The target is a pyridoxamine 5'-phosphate oxidase N-terminal domain-containing protein from Endozoicomonas, and the sequence used here may be one domain of it. The enzyme that gives this family its name makes the active form of vitamin B6.

Target sequence: MSNKTSASELLRENPYCVLSTCHANSPWITPLLYAYDEHWNLYWISSIKSHHSEFLSKNPNAVAIVYQEPDYGRETSALYIEGTVEICNDASSVMTALKHYSVRTESGFSNAPEDYLLDSPCRFYKLTTHKAQSLGEAQWDNNLLIDRRVEVEIP

The site combines helical residues (A91, S92, M95, T96, L98, K99, P113, E114 and D115) with loop residues (E38, D90, N111, A112, L117 and L118). It therefore offers a greasy surface of M95, L98, P113, L117 and L118, small residues at A91 and S92, a positive charge at K99, and negative charges at E38, D90, E114 and D115.

The binder is a 94-residue minibinder that meets this site mostly through its helices 1 and 3.

Starting binder sequence: GKTPLAKKAFDILWQTFLEIDDKVHAGEADAEFFAEVVETFEDVYEEVAEKSDNPKENKFVFVTIRDLLELVKANTDDDDEEVLEAVEDLKAKL

Computed backbone of the complex, before any changes:
């Protein structure tokens, strides 16, 4: 019987992910408070001048991890999400992001779409998920217990 | 901050967006619903255009209406010519 947390539970229970970006062979990681939709696309708010946002403007490919540390009686669980990132550049896409974001958290952001558009320094970003993996059951290989990733169907 | 008129306009547009989103996801958005949506946007446009003298806030309201009209158009059956015409007529005013 697996003691791992399902992908749906990981997303529901863990409001922070770690986003990985890369530009010119230079990697960058940052923790983000994110929201998600029914297709596991991710949404977050960032300044357009943040290091990860500048990297994304040059290379939209990104990977994110949502993980849950081992708990009493539970194994480490993780969801790995790979996709491409775009800025939400119109009112309807910002309103979609706000809908999902407001379900995740009640404070610390503006509910006004114009605060993420036009001449604002802040934007909503959307990662469109193309591939998802979870951390599978560890397997023995040459007398070592080896973790592996397994592909998960995106809803 | 926003003027009271602009705040009222955005509140209406936000609630209308939520209705569009709910109806579309449920497969319940039809021509009658979209006709009411466009009428709501026309009313917001007319009130702001008539009563507001704040160009920056007006611009945000009008851009929001335009973007939401594109959402309506994207979800309207090509056969619903009256809705599509109303969309284009309002867009021409913005």
């Amino acid at each position: 019987m697996s003691n791992k947390t399902s992908a749906s539970e990981l997303l529901r229970e863990n409001p922070y992910c770690v986003l990985s970006t890369c530009h010119a062979n230079s990697p960058w990681i940052t923790p983000l408070l994110y929201a998600y939709d029914e297709h596991w696309n991710l949404y977050w708010i960032s300044s357009i001048k943040s290091h990860h946002s500048e990297f994304l403007s040059k290379n939209p490919n990104a990977v994110a991890i949502v993980y849950q540390e081992p708990d009493y009686g539970r194994e480490t669980s993780a969801l790995y999400i790979e996709g491409t990132v775009e800025i939400c550049n119109d009112a309807s896409s910002v309103m979609t992001a706000l809908k999902h974001y407001s379900v995740r958290t009640e404070s610390g952001f503006s509910n006004a779409p114009e605060d993420y558009l036009l001449d604002s320094p802040c934007r909503f970003y959307k990662l469109t998920t193309h591939k998802a993996q979870s951390l599978g059951e560890a397997q023995w290989d040459n007398n070592l217990l080896i973790d592996r990733r397994v592909e998960v169907e995106i809803p | 901050g926003k003027t009271p008129l602009a705040k009222k306009a955005f509140d209406i547009l936000w609630q209308t967006f939520l209705e569009i989103d709910d109806k579309v996801h449920a497969g319940e958005a039809d021509a009658e619903f979209f006709a009411e949506v466009v009428e709501t946007f026309e009313d917001v446009y007319e009130e702001v255009a008539e009563k507001s003298d704040n160009p920056k806030e007006n611009k945000f309201v009008f851009v929001t209406i335009r973007d939401l009209l594109e959402l309506v158009k994207a979800n309207t059956d090509d056969d619903d010519e009256e809705v599509l015409e109303a969309v284009e007529d309002l867009k021409a005013k913005l």

In helix 1, W14, F17 and L18 cover M95, T96, L98 and K99, while D21 pairs with K99 and H25 hydrogen bonds to E38. In helix 3, F60, T64, D67, L68 and L71 run along E114, L118, A91, D90, S92 and M95. K2, in a loop, forms a salt bridge with E114. All the structures and binding outcomes described here are computed, not measured, and whether any of these designs really binds is unknown.

The first variant carries F to V at position 17, in helix 1. Predicted binding is greatly reduced, and the parent sequence stays as it was. F17 lies against M95 and T96 of the target; with V17 the model no longer places the binder with confidence, so no replacement contacts can be read. A likely reason is that valine is smaller and lacks the aromatic ring, leaving less surface to cover M95.

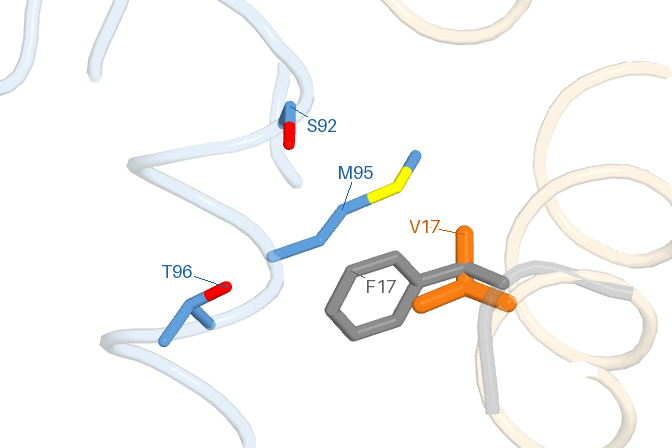
Close-up of F to V at position 17, with the old side chain gray, the new one orange and target residues S92, M95 and T96 blue. The close-ups each come from a single predicted structure, whose polar contacts are dashed; some don't hold up in repeat predictions, and the text doesn't count them.

Next comes L to Q at position 18, also in helix 1. The substitution is predicted to be strongly deleterious and is not kept. L18 rests against the target's K99, and the model finds no reliable placement for the Q18 binder. Glutamine is polar where leucine is greasy, which probably costs hydrophobic contact with the aliphatic part of the lysine.

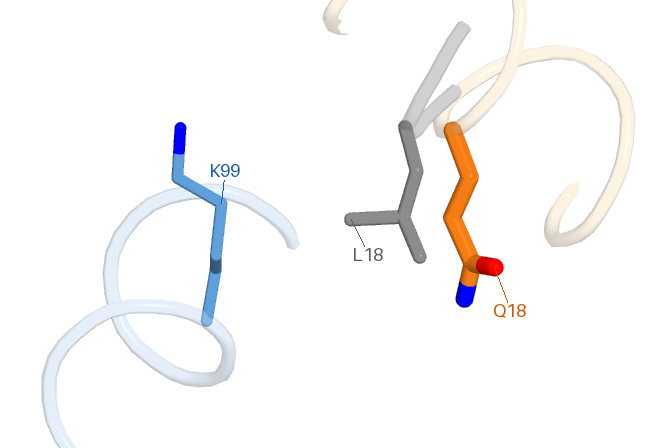
Close-up of L to Q at position 18, with target residue K99.

A double variant changes D to S at position 67 and L to A at position 71, both in helix 3. Predicted binding falls sharply, so neither substitution is carried forward. In the parent sequence the D67 side chain hydrogen bonds to the backbone of A91, despite sitting near the like-charged D90, and L71 touches S92. The variant has no trustworthy pose. It gives up a charged acceptor and a larger greasy side chain together, and the result cannot be divided between them.

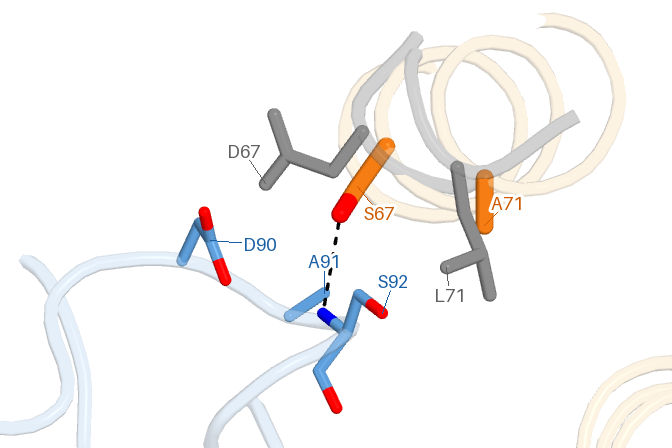
Close-up of D to S at position 67 and L to A at position 71, with target residues D90, A91 and S92.

With W to L at position 14, in helix 1, predicted binding is again much reduced, and the parent sequence is retained. W14 spans M95, L98 and K99 on the target, and the model cannot settle the L14 binder there. Leucine is still hydrophobic, so the loss may lie in the size and aromatic surface of tryptophan.

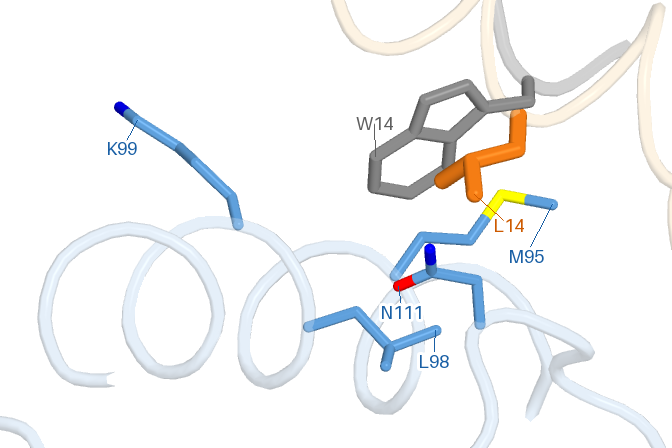
Close-up of W to L at position 14, with target residues M95, L98, K99 and N111.

D to H at position 21, further along helix 1, is predicted to be deleterious by a wide margin and is dropped. D21 forms a salt bridge with the target's K99; once histidine replaces it, the predicted pose is no longer dependable. Histidine cannot supply the negative charge that pairs with lysine, which is the simplest explanation.

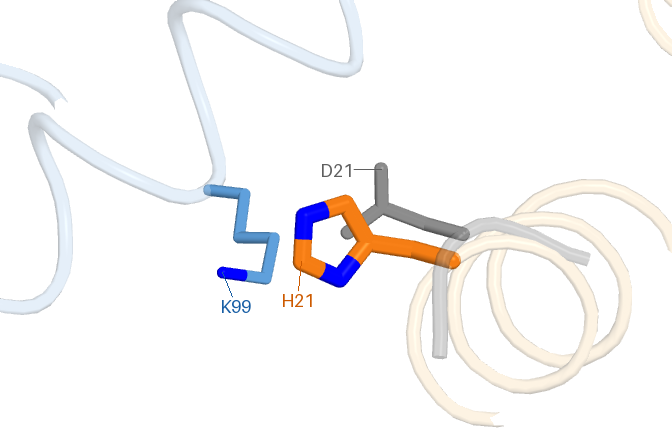
Close-up of D to H at position 21, with target residue K99.

The next variant has K to Y at position 2, in the loop before helix 1. Predicted binding is improved, and Y2 becomes part of the parent sequence. K2 had both packed against E114 and paired with its charge. Y2 keeps the packing but not the salt bridge, which the binder's K7 now forms instead. W14 also reaches P113, while F60 loses E114 and D11 comes close to the same acidic residue. The gain may reflect an aromatic contact added without leaving E114 unpaired.

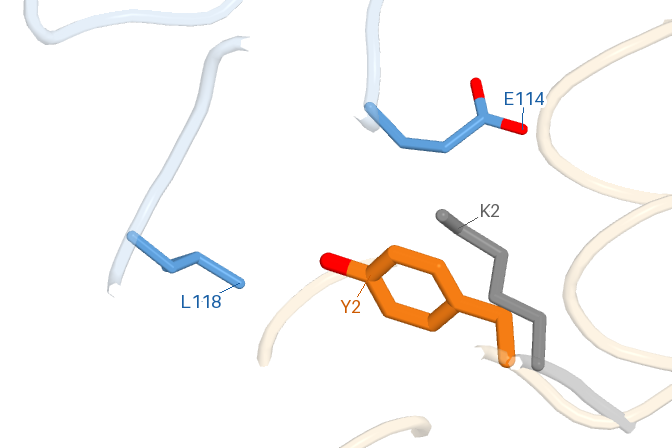
Close-up of K to Y at position 2, the old binder laid onto the new pose, with target residues E114 and L118.

In the updated parent sequence, D to H at position 67 is tested alone. The substitution is predicted to be strongly deleterious, and D67 stays. Its side chain still hydrogen bonds to the backbone of A91 and lies against D90 and A91, whereas the H67 binder has no confident placement. Removing the aspartate takes away a like charge near D90, yet the prediction worsens, so the carboxylate's hydrogen bond probably matters more than that repulsion.

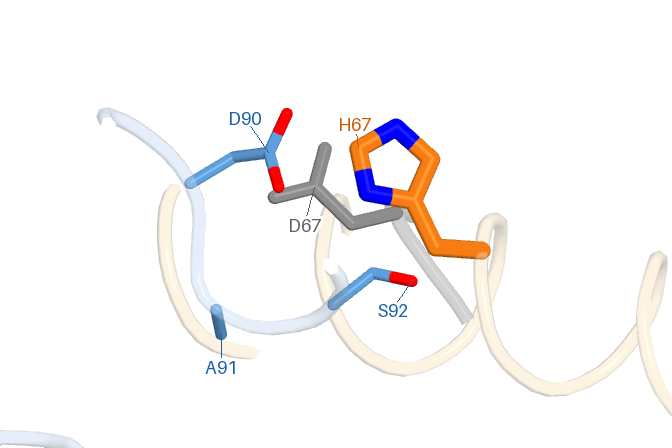
Close-up of D to H at position 67, with target residues D90, A91 and S92.

W to I at position 14 follows. Predicted binding is greatly reduced, and W14 remains. The tryptophan now touches M95, L98, K99 and P113, and the model gives no reliable arrangement for I14. As with leucine, an aliphatic side chain probably offers too little surface to replace the broad aromatic one.

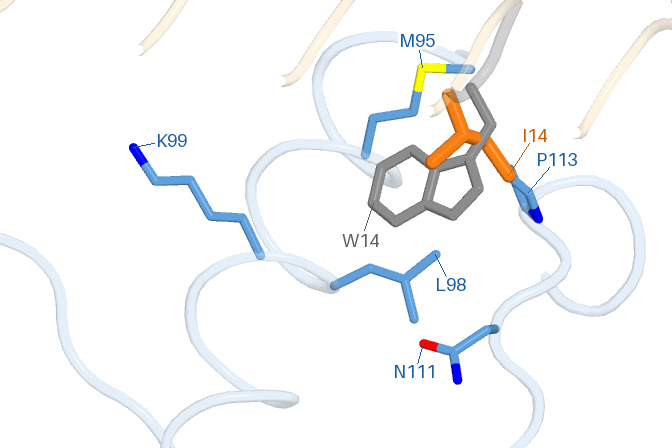
Close-up of W to I at position 14, with target residues M95, L98, K99, N111 and P113.

Another double variant pairs W to N at position 14 with F to W at position 17. It is predicted to be much worse than the parent sequence and is set aside. W14 had covered M95, L98, K99 and P113, and F17 had covered M95 and T96; neither new side chain has a pose that can be trusted. Small, polar asparagine is a poor match for the greasy surface under position 14, but the pairing leaves the effect of W17 unresolved.

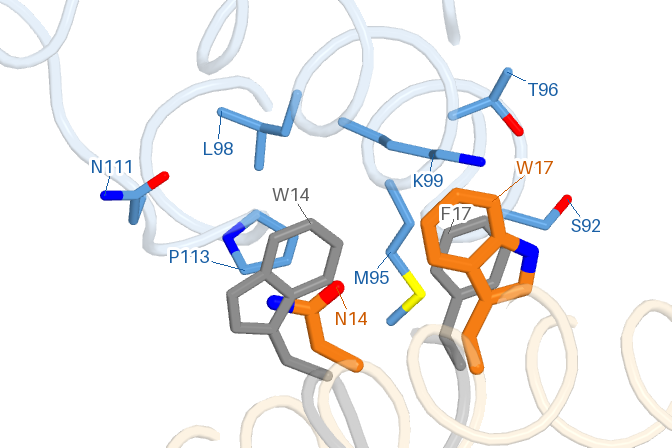
Close-up of W to N at position 14 and F to W at position 17, with target residues S92, M95, T96, L98, K99, N111 and P113.

At position 71, in helix 3, the substitution is L to F. It is predicted to be beneficial, and F71 joins the parent sequence. L71 had no steady contact with the target after the change at position 2, whereas F71 packs against S92. F17 also gains S92, F60 gains D119, and D11 no longer sits close to E114. The larger aromatic side chain probably helps by reaching a surface that leucine was missing.

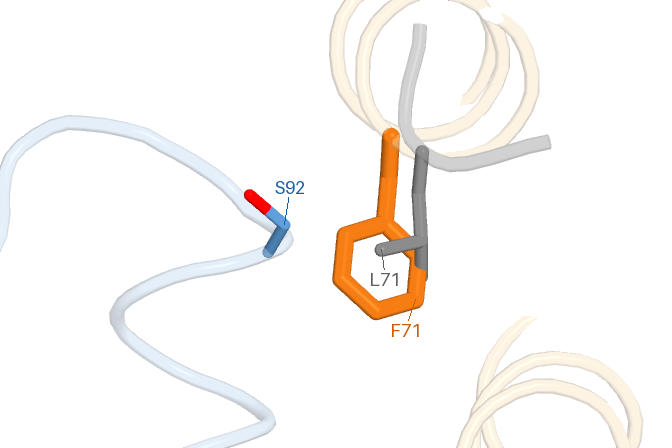
Close-up of L to F at position 71, with target residue S92.

Two substitutions in helix 3 come together: F to L at position 60 and T to I at position 64. Predicted binding is improved, and both are carried forward. F60 had touched L118 and D119; L60 keeps L118 and adds E114 and L117. I64 keeps the A91 contact of T64 and also meets L117. A salt bridge between the binder's K56 and D119 disappears. More aliphatic contact with the target's leucines plausibly outweighs that loss, though the two changes cannot be credited separately.

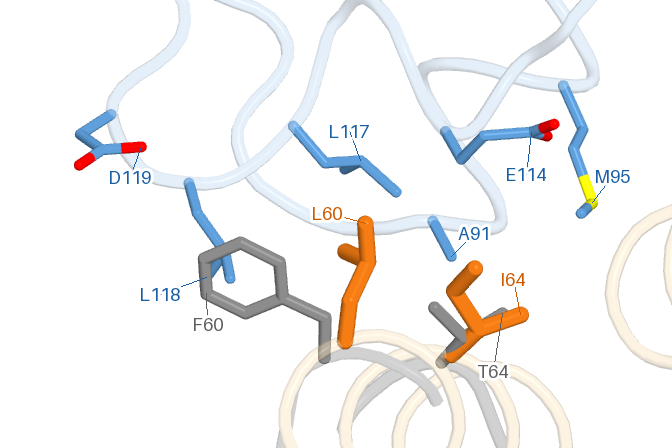
Close-up of T to I at position 64 and F to L at position 60, with target residues A91, M95, E114, L117, L118 and D119.

L to Y at position 18 is predicted to be strongly deleterious, and L18 is kept. Here the contacts can be followed: Y18 leaves K99 for M95, W14 gives up L98 and K99 for A91 and E114, and F17 loses T96. W14 even gains a hydrogen bond to E114, but this does not rescue the prediction. Tyrosine's bulk probably disturbs its neighbors in helix 1.

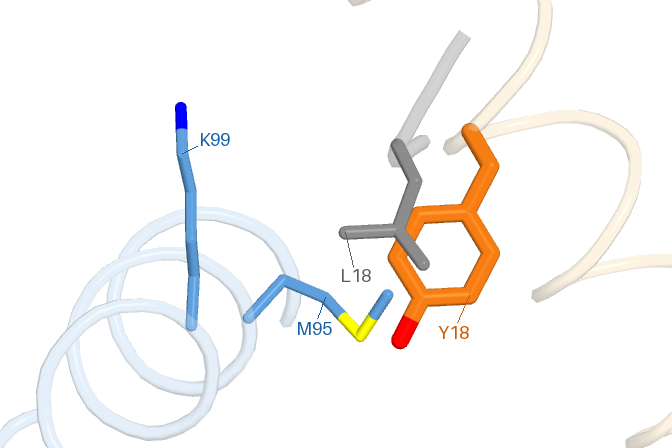
Close-up of L to Y at position 18, with target residues M95 and K99.

The next pair is L to M at position 13 and I to W at position 64. Predicted binding drops steeply, and the parent sequence does not change. Residue 13 makes only marginal contact with M95 either way. W64 touches more of the target than I64 did, adding M95, P113 and E114 to A91 and L117, while D21 packs against K99. The contact list therefore does not explain the decline; tryptophan's bulk may carry a cost that it does not show.

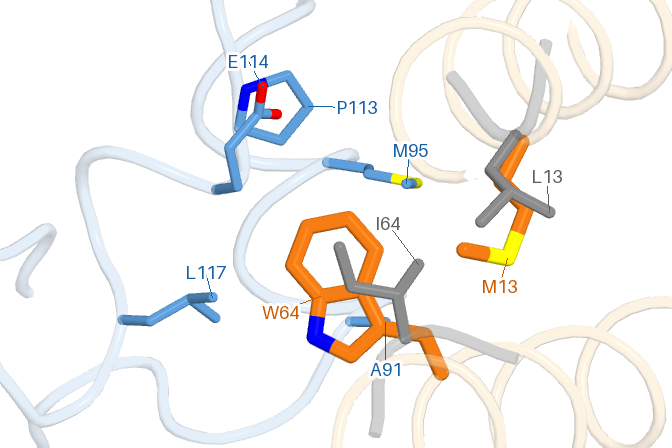
Close-up of I to W at position 64 and L to M at position 13, with target residues A91, M95, P113, E114 and L117.

For F to N at position 10, in helix 1, predicted binding is essentially unchanged, and the parent sequence keeps F10. Both side chains pack against E114, and with N10 in place Y2 gains a hydrogen bond to D115. Position 10 seems not to depend on an aromatic ring, perhaps because a polar side chain is also at ease beside a glutamate.

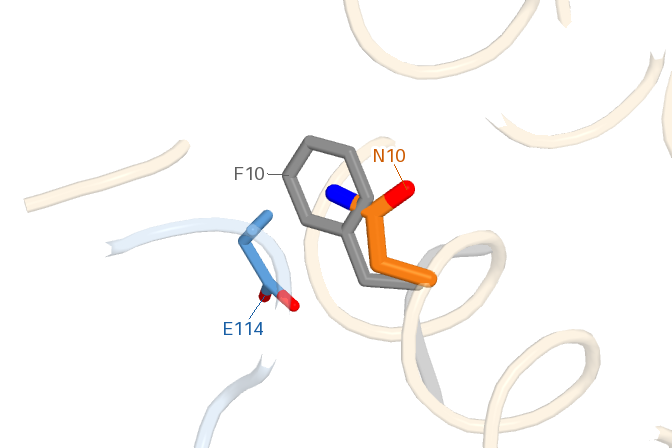
Close-up of F to N at position 10, with target residue E114.

K to I at position 7 is combined with D to Y at position 67. The pair is predicted to be far worse than the parent sequence, which stands. K7 forms a salt bridge with E114, and the D67 side chain hydrogen bonds to the backbone of A91; the model places neither replacement confidently. Isoleucine cannot pair with the glutamate's charge, and tyrosine lacks the carboxylate, but their shares of the loss remain unknown.

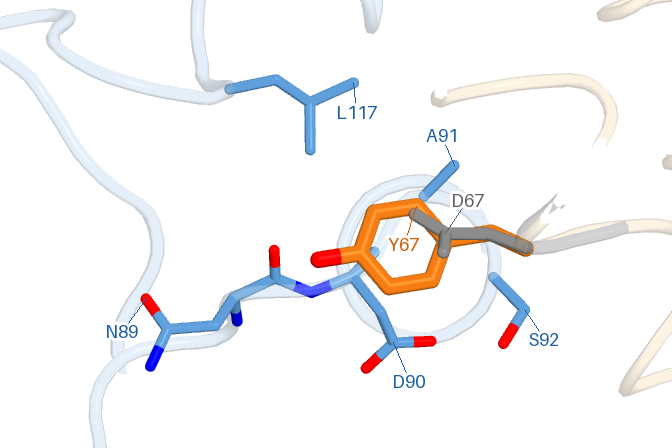
Close-up of D to Y at position 67, the variant laid onto the earlier design's pose, with target residues N89, D90, A91, S92 and L117.

A further variant joins L to V at position 60 and L to Y at position 68, both in helix 3. Predicted binding is much reduced, and neither substitution is adopted. L60 spans E114, L117 and L118, and L68 rests on S92 and M95, but no dependable pose remains once both change. Valine is shorter and tyrosine bulkier and more polar, so either could spoil the fit; the pair does not say which.

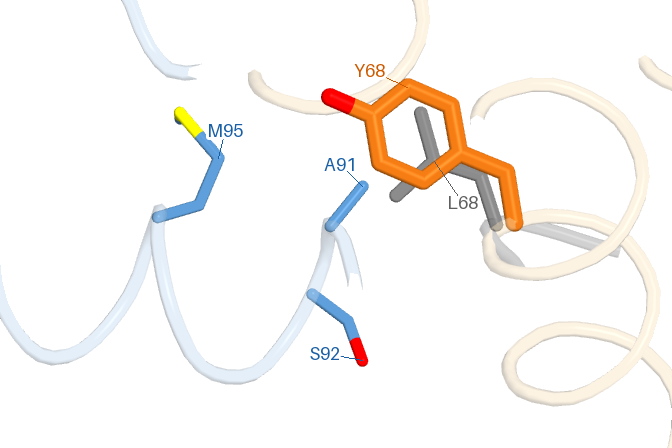
Close-up of L to Y at position 68, with target residues A91, S92 and M95.

The best design overall is thus the parent sequence carrying Y2, L60, I64 and F71. Its predicted binding is far better than that of the starting binder, and its modelled interface is confident.

Final binder sequence: GYTPLAKKAFDILWQTFLEIDDKVHAGEADAEFFAEVVETFEDVYEEVAEKSDNPKENKLVFVIIRDLLEFVKANTDDDDEEVLEAVEDLKAKL

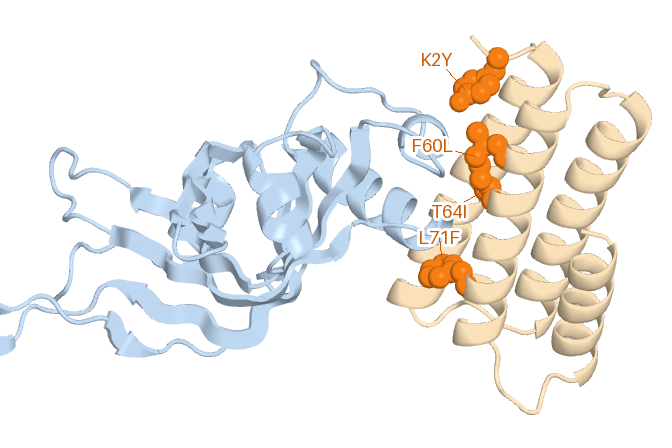
The whole final complex, with the target pale blue, the binder pale orange and the side chains that differ from the start shown as orange spheres.

What the predictions favor for this target is a greasy core edged by well-placed charges. In helix 1, W14 should stay a large aromatic to cover M95, L98, K99 and P113, since leucine and isoleucine each fail there alone. F17 suits M95, T96 and S92 better than valine does, while tryptophan at that position has not been tested alone. L18 is best left as leucine against K99, because both a polar and a bulky aromatic replacement are predicted to be costly. D21 should keep its negative charge for K99.

In helix 3, D67 is best kept for its hydrogen bond to the backbone of A91, even with D90 nearby. Aliphatic side chains at positions 60 and 64 suit L117 and L118, with the caveat that L60 and I64 arrive together; tryptophan at 64 and valine at 60 look risky, though each is tested only alongside another change. Phenylalanine at 71 is favored for S92, and L68 is worth keeping against S92 and M95, on less certain evidence. Around E114, an aromatic at position 2 works well with a lysine at position 7, although that lysine's own value is not isolated, and position 10 offers freedom to vary. The main things to avoid are shrinking the aromatics of helix 1, removing the acids that serve K99 and A91, and assuming that more contacts mean stronger predicted binding.